User: A phenylalanine sits just ahead of the short C-terminal tail of this target, the FAD assembly factor SdhE from Methylococcaceae. How does this antibody Fv meet it?
Target: MSKTDKQLRWRCRRGSREMELMLMGYLEHGYQHAPAAVQTAFRRLLELPEDQLQRCLLGQQSGIDAELAALVQQIRTAFSAGA
Starting Fv: VH: EVQLVESGAEVKKPGSSVKVSCMASGGNFRHSAFSWVRQAPGQGLEWMGGIDPKSGETNYAQKFQGRVTITADASTSTVYMELSSLRSEDTAVYYCARRSLLYYLSKDPKVKVVWGQGTTVTVSS VL: QSALTQPASLSGSPGQSITISCSGSSSNIGRYDFVSWYQQHPGKAPKLIIYDVNKRPSGVSDRLSGSKSGTTASLTISGLQAEDEADYYCSSPKSGERRVFGGGTKLTVL

Predicted starting complex, target first:
Amino acid sequence: MSKTDKQLRWRCRRGSREMELMLMGYLEHGYQHAPAAVQTAFRRLLELPEDQLQRCLLGQQSGIDAELAALVQQIRTAFSAGA
Amino acid sequence: EVQLVESGAEVKKPGSSVKVSCMASGGNFRHSAFSWVRQAPGQGLEWMGGIDPKSGETNYAQKFQGRVTITADASTSTVYMELSSLRSEDTAVYYCARRSLLYYLSKDPKVKVVWGQGTTVTVSS
Amino acid sequence: QSALTQPASLSGSPGQSITISCSGSSSNIGRYDFVSWYQQHPGKAPKLIIYDVNKRPSGVSDRLSGSKSGTTASLTISGLQAEDEADYYCSSPKSGERRVFGGGTKLTVL
């Protein structure tokens, strides 16, 4: 695992366990298959202020741009599906 | 199509541990998340925890934190749940359930959850 | 006692509509739009029938619908049929845990 991969995984760690699971899930199963622009969007998502990140991941008003909003919707759907 | 086959029924003494296995066939094990849900006789469903086998990430219900351990072995496509310090109230059917994580690649996934047949664990002296 | 409260039992006649409630709190249903519903027939594993409050998996009848208001979720079954007689469980993430289940509702079709 590269130093950059370790840093990115570390940045998915949050005080909220459900947010960690959502972010880690995307990192492990979506990120490597995503176009470079979407990979850049994910890194931008991780840099949001914590309260803004929480609001967008929970489906609340967050003020994020369309590129981030599309990514967040994919993350939310994948997290919410199933048991 | 994905199928989940759980290990056979167990009879255990109080204070011991049980380890139930859940073998997946079909589907993509690397892009699956697994959960364990138990149901005591005549009672409701109780979520115990889950694992993402690729990342190793686990999440346990607070009630079971410290007594439950969920692990995965990708080489055998098998997930395990171990419950320690067994008591009579742990007598239940233990289900594994699987969902696809390929949903992260789709804007409109066809959601499906696959369940094992359930494993009966009886705890008695 | 469950963090999500459901009526223990309900009954309805064939052809009627029935609604099963699931009362939670600001730490679960009020926090997330991730309510799921499961149907369980005797001796069978549970089956996912609703996810994301109101979405149906493939193969689930459009007679089944879900909704949410504040901290309460609802499952509505229209045109009741004998095969709808089962136990029903709501589920939501809770702060710190991926899932909690409601206590379950036994639906009888008379």
């Amino acid at each position: 695992m590269s130093k950059t991969d370790k840093q990115l995984r570390w940045r998915c760690r949050r005080g909220s366990r459900e947010m960690e699971l959502m972010l880690m899930g995307y990192l492990e199963h979506g990120y490597q298959h995503a176009p470079a622009a979407v990979q850049t969007a994910f890194r931008r998502l991780l840099e949001l202020p914590e309260d803004q990140l929480q609001r967008c991941l929970l489906g609340q008003q967050s003020g994020i741009d369309a590129e981030l909003a599309a990514l967040v919707q994919q993350i939310r759907t994948a997290f919410s599906a199933g048991a | 199509e994905v199928q989940l086959v759980e290990s056979g029924a167990e009879v255990k003494k109080p204070g011991s541990s049980v380890k139930v296995s859940c073998m997946a066939s079909g589907g993509n094990f690397r892009h699956s998340a697994f959960s364990w849900v138990r149901q005591a006789p005549g009672q409701g469903l109780e979520w115990m925890g889950g694992i993402d086998p690729k990342s190793g990430e686990t999440n346990y219900a607070q009630k079971f934190q410290g007594r439950v351990t969920i692990t995965a072995d990708a080489s055998t496509s098998t997930v395990y749940m171990e419950l320690s310090s067994l008591r009579s109230e742990d007598t239940a059917v233990y289900y594994c359930a699987r969902r696809s994580l390929l949903y992260y690649l789709s804007k409109d996934p066809k959601v499906k959850v696959v369940w094992g047949q359930g494993t009966t664990v009886t705890v008695s002296s | 006692q469950s963090a999500l409260t459901q009526p223990a039992s309900l009954s309805g006649s064939p052809g009627q509509s029935i609604t099963i409630s699931c009362s939670g709190s600001s730490s679960n249903i009020g926090r997330y739009d991730f309510v799921s519903w499961y149907q369980q027939h005797p001796g069978k594993a549970p089956k996912l029938i609703i996810y994301d409050v109101n979405k149906r998996p493939s193969g689930v009848s459009d007679r089944l619908s879900g909704s949410k208001s504040g901290t309460t979720a609802s499952l509505t079954i229209s045109g009741l049929q004998a095969e709808d007689e089962a136990d029903y469980y709501c589920s939501s993430p809770k702060s710190g845990e991926r899932r909690v289940f409601g206590g379950g509702t036994k639906l009888t079709v008379l």

Reply: That is F79, held by VL F34 and VL P93. The tail, S80 to A83, lies between VH and VL, while VH surrounds H29 and VL engages E18. Numbering is sequential along each chain, and residues without VH or VL are the target's. All structures and outcomes here are computed, with no binding measured. The best design so far, initially the starting Fv, is the reference.

User: VH L101 packs on H29, VH K107 grazes Q74, and VL F34 contacts M22, R76, F79 and S80. Might VH L101S + VH K107L + VL F34Y be expected to bind more poorly?

Reply: Yes, far more poorly, with no reliable pose predicted. Serine may give up nonpolar contact, or tyrosine's hydroxyl may crowd a snug site.

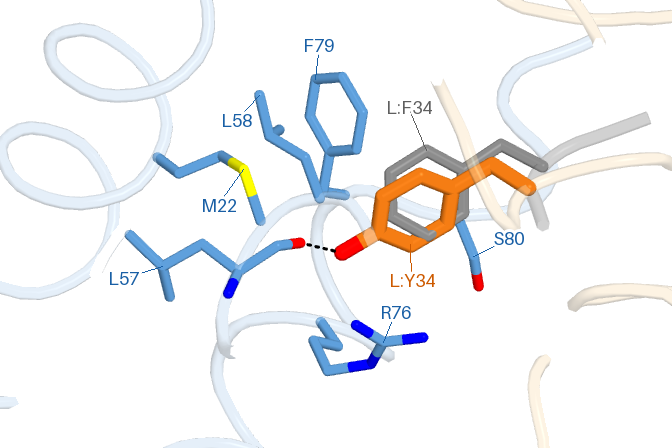
VL F34Y near M22, R76 and F79, with the old side chain gray, the new orange and the target's residues blue. These views use one predicted model apiece and draw its polar contacts as dashes; some don't hold up in repeat predictions, and the text doesn't count them.

User: VH R30 brushes H29, and VL E97 has no steady contact. If we introduced VH R30L + VL E97G, should we expect improvement?

Reply: Yes, improvement is expected, and this becomes the reference. Both new residues touch the target only lightly, though VH Y103 gains a hydrogen bond to T77's backbone. Removing an acid near E18 may help, but neither edit is tested alone.

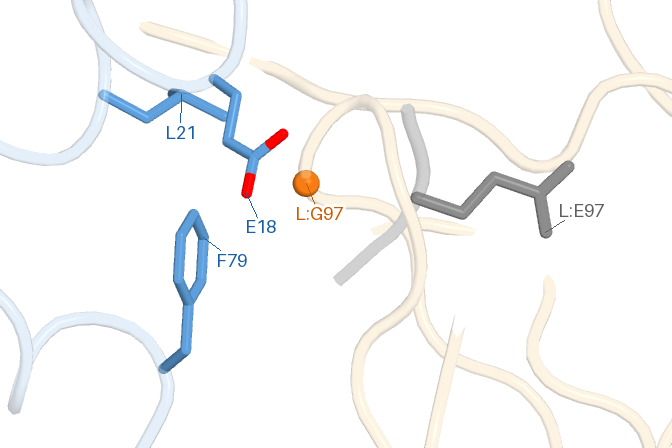
VL E97G near E18, L21 and F79, with the old binder laid onto the new pose.

User: VH L30 skims H29, VH E57 forms salt bridges with R13 and R17, and VL R99 hydrogen-bonds to the backbone of F79 and G82. Does VH L30S + VH E57T + VL R99Y show enhanced predicted affinity?

Reply: No, it is greatly diminished. The pose shifts, all three new residues make only glancing contact, and VL R31 loses its salt bridge to E18. Shedding so many polar links without replacement may be the cost.

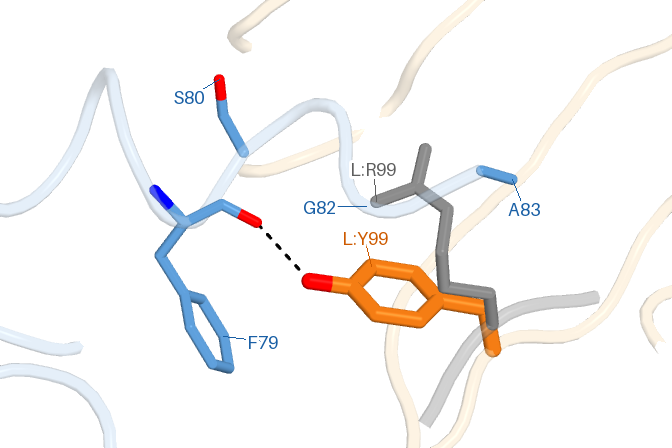
VL R99Y beside F79, S80, G82 and A83.

User: VH K54 contacts E28 and H29, and VH Y103 hydrogen-bonds to the backbone of T77 and A78. Is VH K54R + VH Y103W predicted to bind worse?

Reply: Yes, worse. Arginine adds a salt bridge to E28, and tryptophan packs on Q74, T77 and A78 without tyrosine's hydrogen bonds. Those bonds may be worth more than the extra bulk.

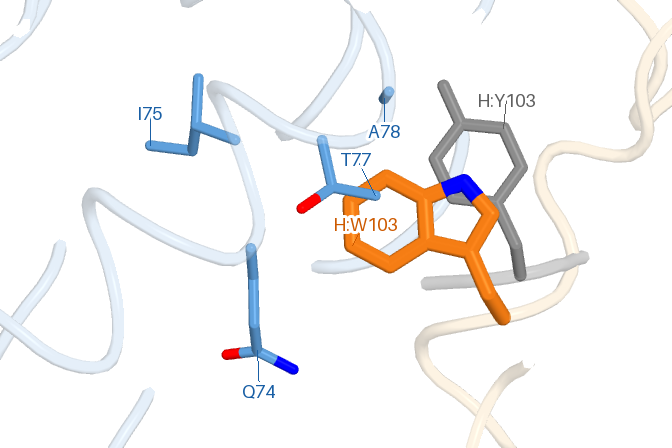
VH Y103W beside Q74, T77 and A78.

User: VH N59 rests on L21, and VL R99 bonds to F79 and G82. Might VH N59Y + VL R99Y be expected to bind more poorly?

Reply: Yes, much poorer binding is expected. VH Y59 still meets L21, and VL Y99 keeps the F79 backbone bond but only packs on G82. Such modest changes don't explain so large a decline.

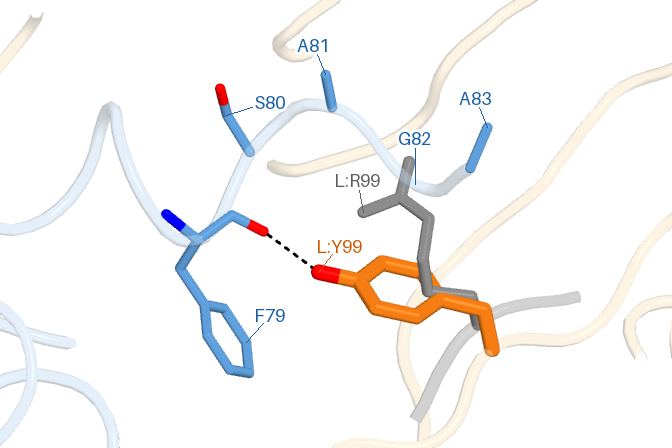
VL R99Y beside the stretch from F79 to A83.

User: VH S35 hydrogen-bonds to the backbone of A83, and VH R99 to that of A78, S80 and A81. Should we expect VH S35H + VH R99I to improve the binder?

Reply: No, expect a steep decline and no dependable pose. Isoleucine's side chain cannot hydrogen-bond, and histidine may crowd the tail's end.

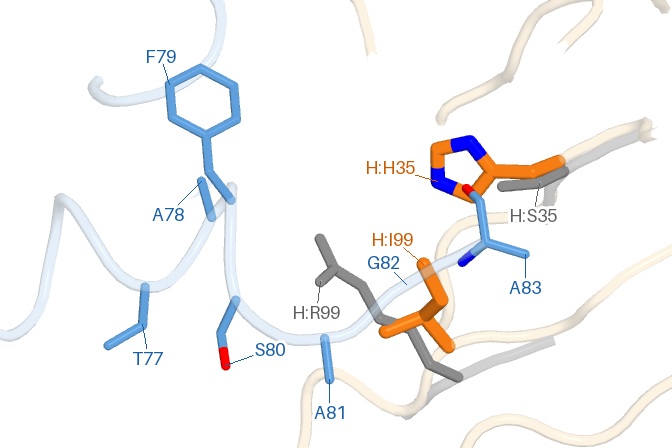
VH R99I and VH S35H near T77 to A83, with the variant laid onto the earlier design's pose.

User: VH S35 bonds to A83, VH L101 leans on H29, and VL G97 lightly touches E18, L21 and F79. Does VH S35N + VH L101V + VL G97A show enhanced predicted affinity?

Reply: No, diminished. Valine still reaches H29 and alanine packs on R17 and E18, but asparagine lacks the A83 hydrogen bond, and VH Y103 loses its bond to T77. Those losses may contribute.

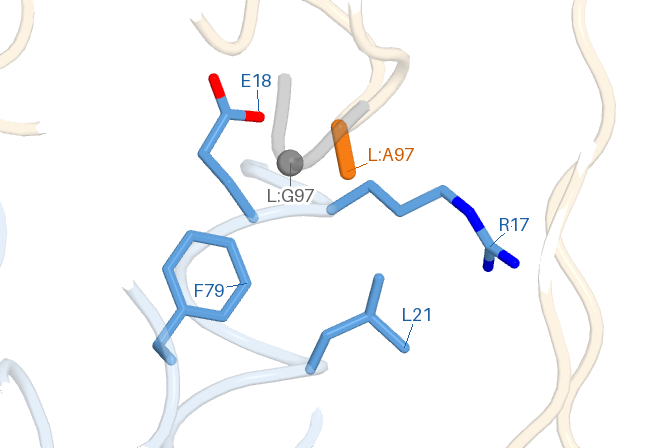
VL G97A near R17, E18, L21 and F79.

User: VH L30, VL Y51 and VL G97 make only light contact, with H29, the tail and the patch around E18 respectively. Is VH L30V + VL Y51W + VL G97F predicted to bind worse?

Reply: No, about the same, so the reference stays. Tryptophan packs on T77 and A81, and phenylalanine on E18, L21, M22, L58 and F79. VH loses contacts with L21, E28 and A81, perhaps cancelling the gain.

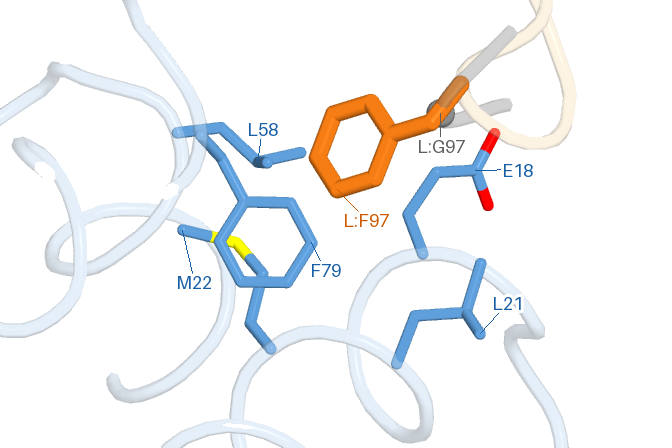
VL G97F among E18, L21, M22, L58 and F79.

User: VH L30 grazes H29, VH A97 grazes A83, and VL F34 lies against R76, T77, F79 and S80. Might VH L30T + VH A97Y + VL F34N be expected to bind more poorly?

Reply: Yes, far more poorly, and the modelled pose is uncertain. Asparagine removes a well-packed ring, while tyrosine may overfill the space by A83.

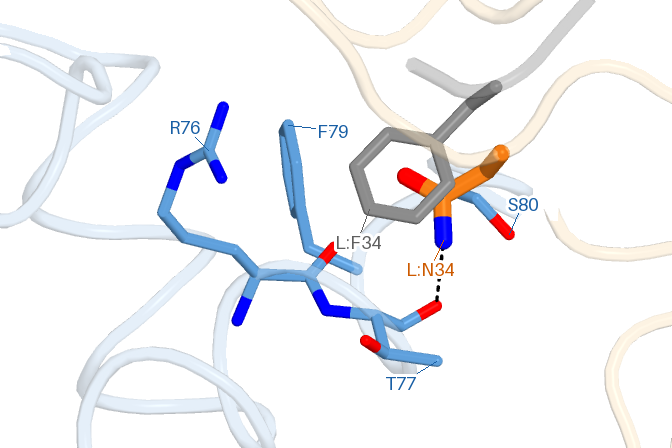
VL F34N beside R76, T77, F79 and S80.

User: VH D52 hydrogen-bonds to H29, and VL Y32 to E18. If we introduced VH D52N + VL Y32F, should we expect improvement?

Reply: No, expect a decline. Asparagine keeps the H29 bond but loses its packing there. Phenylalanine packs on E18 and L58, yet has no hydroxyl to offer the carboxylate, a plausible cost.

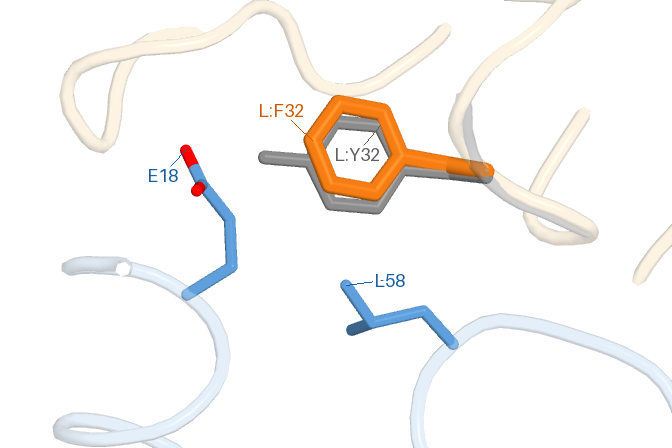
VL Y32F near E18 and L58, with the old binder laid onto the new pose.

User: VH E57 pairs with R13 and R17. Does VH E57R alone show enhanced predicted affinity?

Reply: No, diminished. The arginine packs on L21 but puts a positive charge beside R17, and nearby VH contacts with E28 disappear. Trading attraction for repulsion is the likely reason.

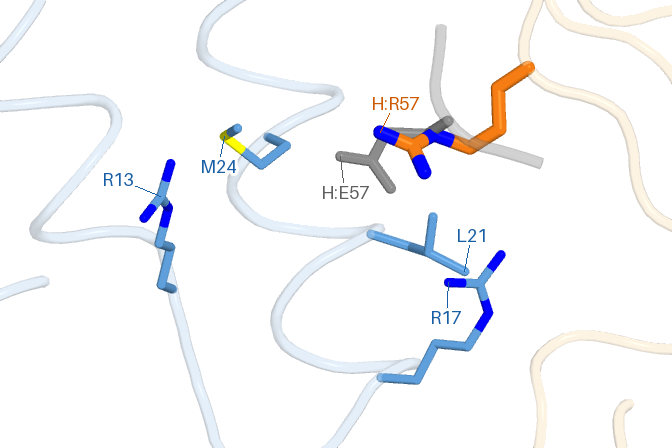
VH E57R near R13, R17, L21 and M24.

User: VL Y51 brushes S80 and A81, and the backbone of VL G96 hydrogen-bonds to E18. Is VL Y51V + VL G96Y predicted to bind worse?

Reply: Yes, much worse. Valine meets A81 and tyrosine packs on E18, L21 and F79, but the E18 bond goes, as does VH T58's bond to R17. The loop may need glycine's flexibility to present its backbone.

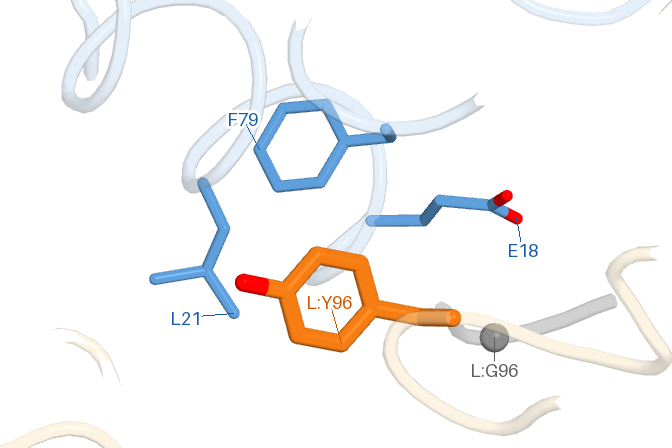
VL G96Y beside E18, L21 and F79.

User: VL R31 forms a salt bridge with E18, VL D52 bonds to S80, and VL R99 to F79 and G82. Might VL R31F + VL D52Y + VL R99L be expected to bind more poorly?

Reply: Yes, a large drop is expected, with no trustworthy pose. Three charged partners go together, so none can be singled out.

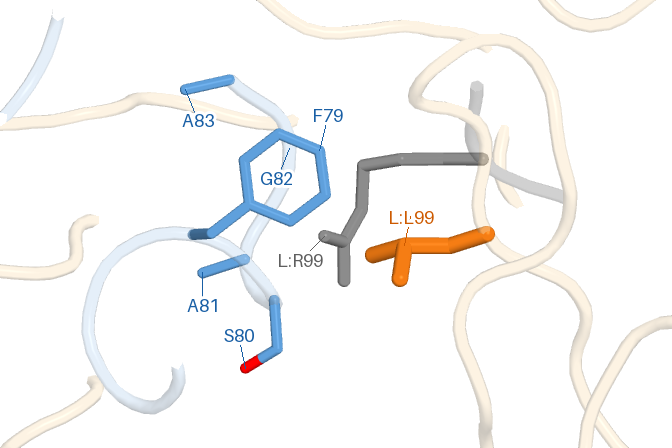
VL R99L beside the stretch from F79 to A83.

User: VH Y103 bonds to T77 and A78, and VL S36 skims A81 and G82. Should we expect VH Y103D + VL S36D to improve the binder?

Reply: No, expect a sharp decline and no clear pose. Aspartate lacks tyrosine's reach, and acids probably sit badly near backbone carbonyls and the target's C-terminus.

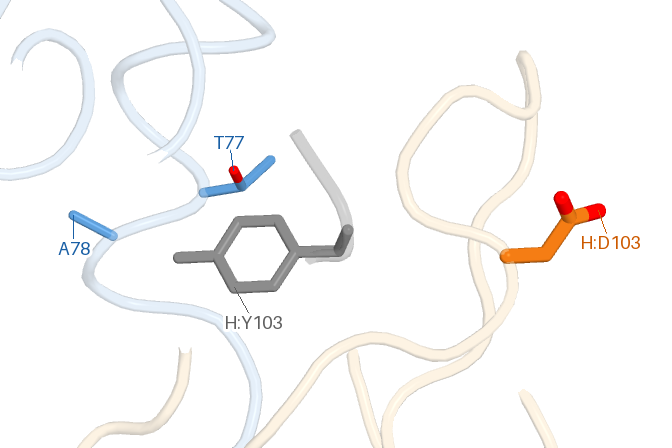
VH Y103D near T77 and A78, with the variant laid onto the earlier design's pose.

User: VH L101 packs on H29, and VL R99 holds the backbone of F79 and G82. Does VH L101I + VL R99Y show enhanced predicted affinity?

Reply: No, it is greatly diminished, without a reliable pose. All three variants with VL R99Y fare badly, which casts suspicion on that tyrosine, though it never appears alone.

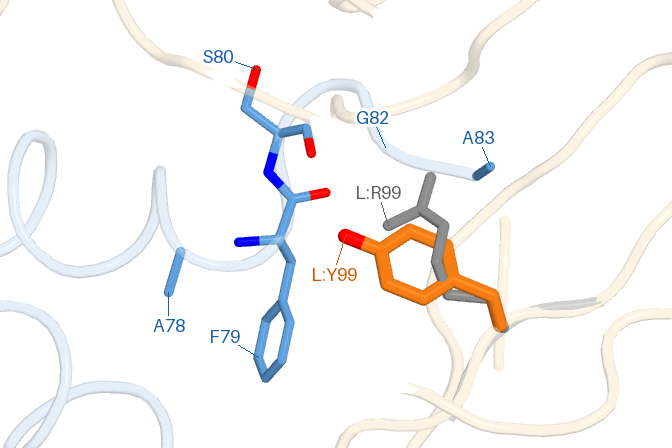
VL R99Y near F79, G82 and A83, with the variant laid onto the earlier design's pose.

User: VH L105 touches H33, VL Y32 bonds to E18, and VL F34 packs around F79. Is VH L105P + VL Y32V + VL F34R predicted to bind worse?

Reply: Yes, far worse. Proline and valine hardly reach the target. Arginine bonds to R76's backbone but brings like charges together and leaves F79. Proline may also distort its loop, since neighbouring contacts rearrange.

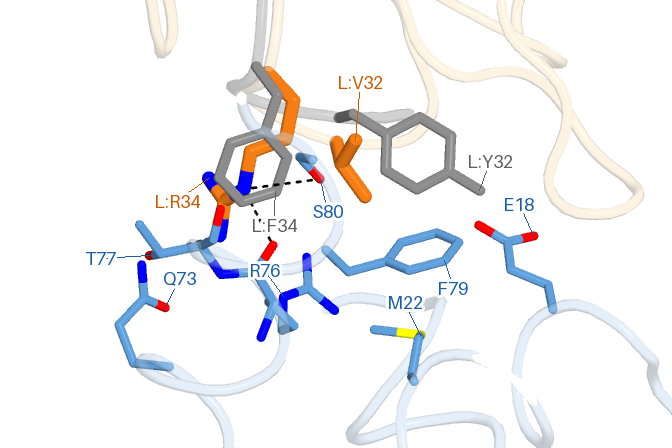
VL F34R and VL Y32V near E18, R76, F79 and S80.

User: VL P93 packs on F79. Might VL P93L be expected to bind more poorly?

Reply: No, it should bind better, and it becomes the reference. Leucine keeps F79 and also reaches E18, probably filling the space between them better than proline.

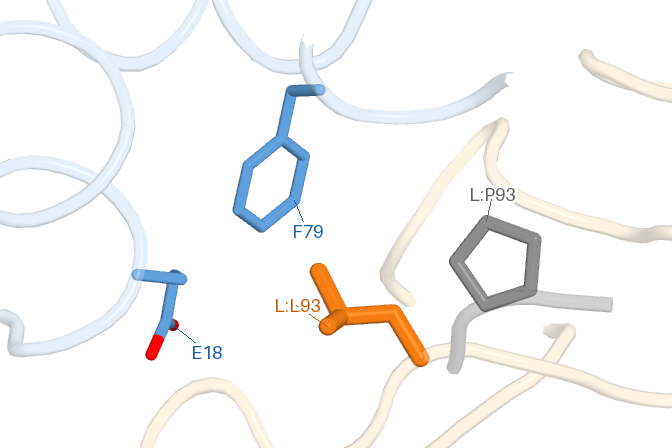
VL P93L beside E18 and F79.

User: VH E57 now pairs with R17, VH L105 packs on G30 and H33, and VL R99 bonds to F79 and G82. If we introduced VH E57T + VH L105H + VL R99W, should we expect improvement?

Reply: Yes, improvement is expected, giving a new reference. Threonine gives up the salt bridge, histidine packs on G30 and A34, and tryptophan covers F79, G82 and A83. Its broad ring may replace arginine's bonds in a way tyrosine does not, but the credit cannot be divided.

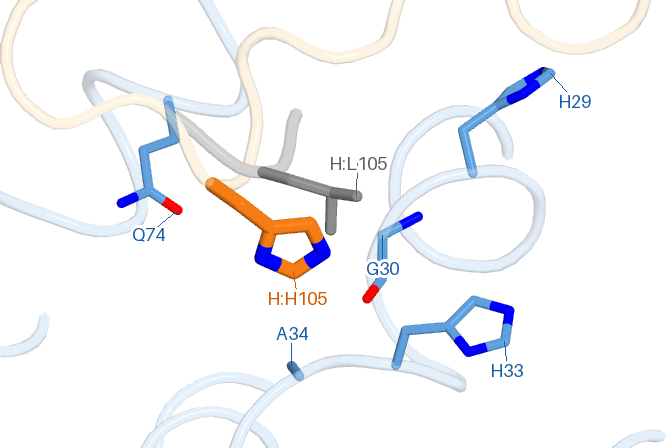
VH L105H near G30, H33 and A34.

User: Which design is best overall, and what does this target want?

Reply: That last one, predicted to bind far better than the start, with a confidently modelled interface. It carries VH R30L + VH E57T + VH L105H + VL P93L + VL E97G + VL R99W.
Final Fv: VH: EVQLVESGAEVKKPGSSVKVSCMASGGNFLHSAFSWVRQAPGQGLEWMGGIDPKSGTTNYAQKFQGRVTITADASTSTVYMELSSLRSEDTAVYYCARRSLLYYHSKDPKVKVVWGQGTTVTVSS VL: QSALTQPASLSGSPGQSITISCSGSSSNIGRYDFVSWYQQHPGKAPKLIIYDVNKRPSGVSDRLSGSKSGTTASLTISGLQAEDEADYYCSSLKSGGRWVFGGGTKLTVL

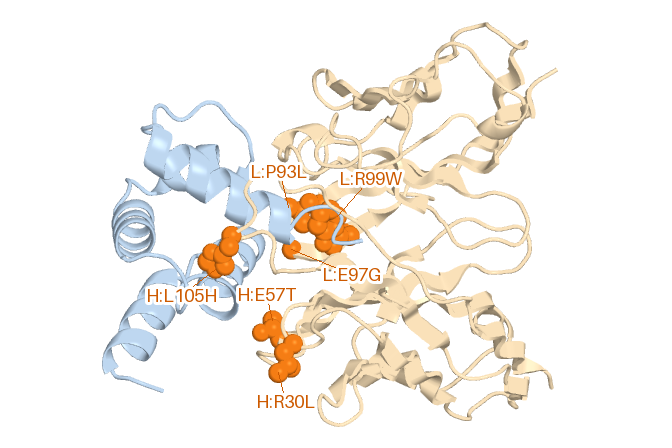
The final complex, with the target pale blue, the binder pale orange and side chains that differ from the start as orange spheres.

The predictions favor nonpolar packing around F79, from VL F34, VL L93 and VL W99. They favor hydrogen bonds to the target's backbone from VH R99 and a small VH S35, and to E18 from VL Y32 and the backbones of VL G96 and VL G97. VH H31, VH D52 and VH L101 hold H29, VH Y103 rests on T77, and VH Y104, never edited, spans the helices carrying Y26 and I75.

They disfavor positive charge facing R17 and, less certainly because those edits come in groups, arginine facing R76, acids beside the tail, tyrosine at VL 96 or VL 99, and replacing VL F34. Extra contact alone is no promise of a better prediction.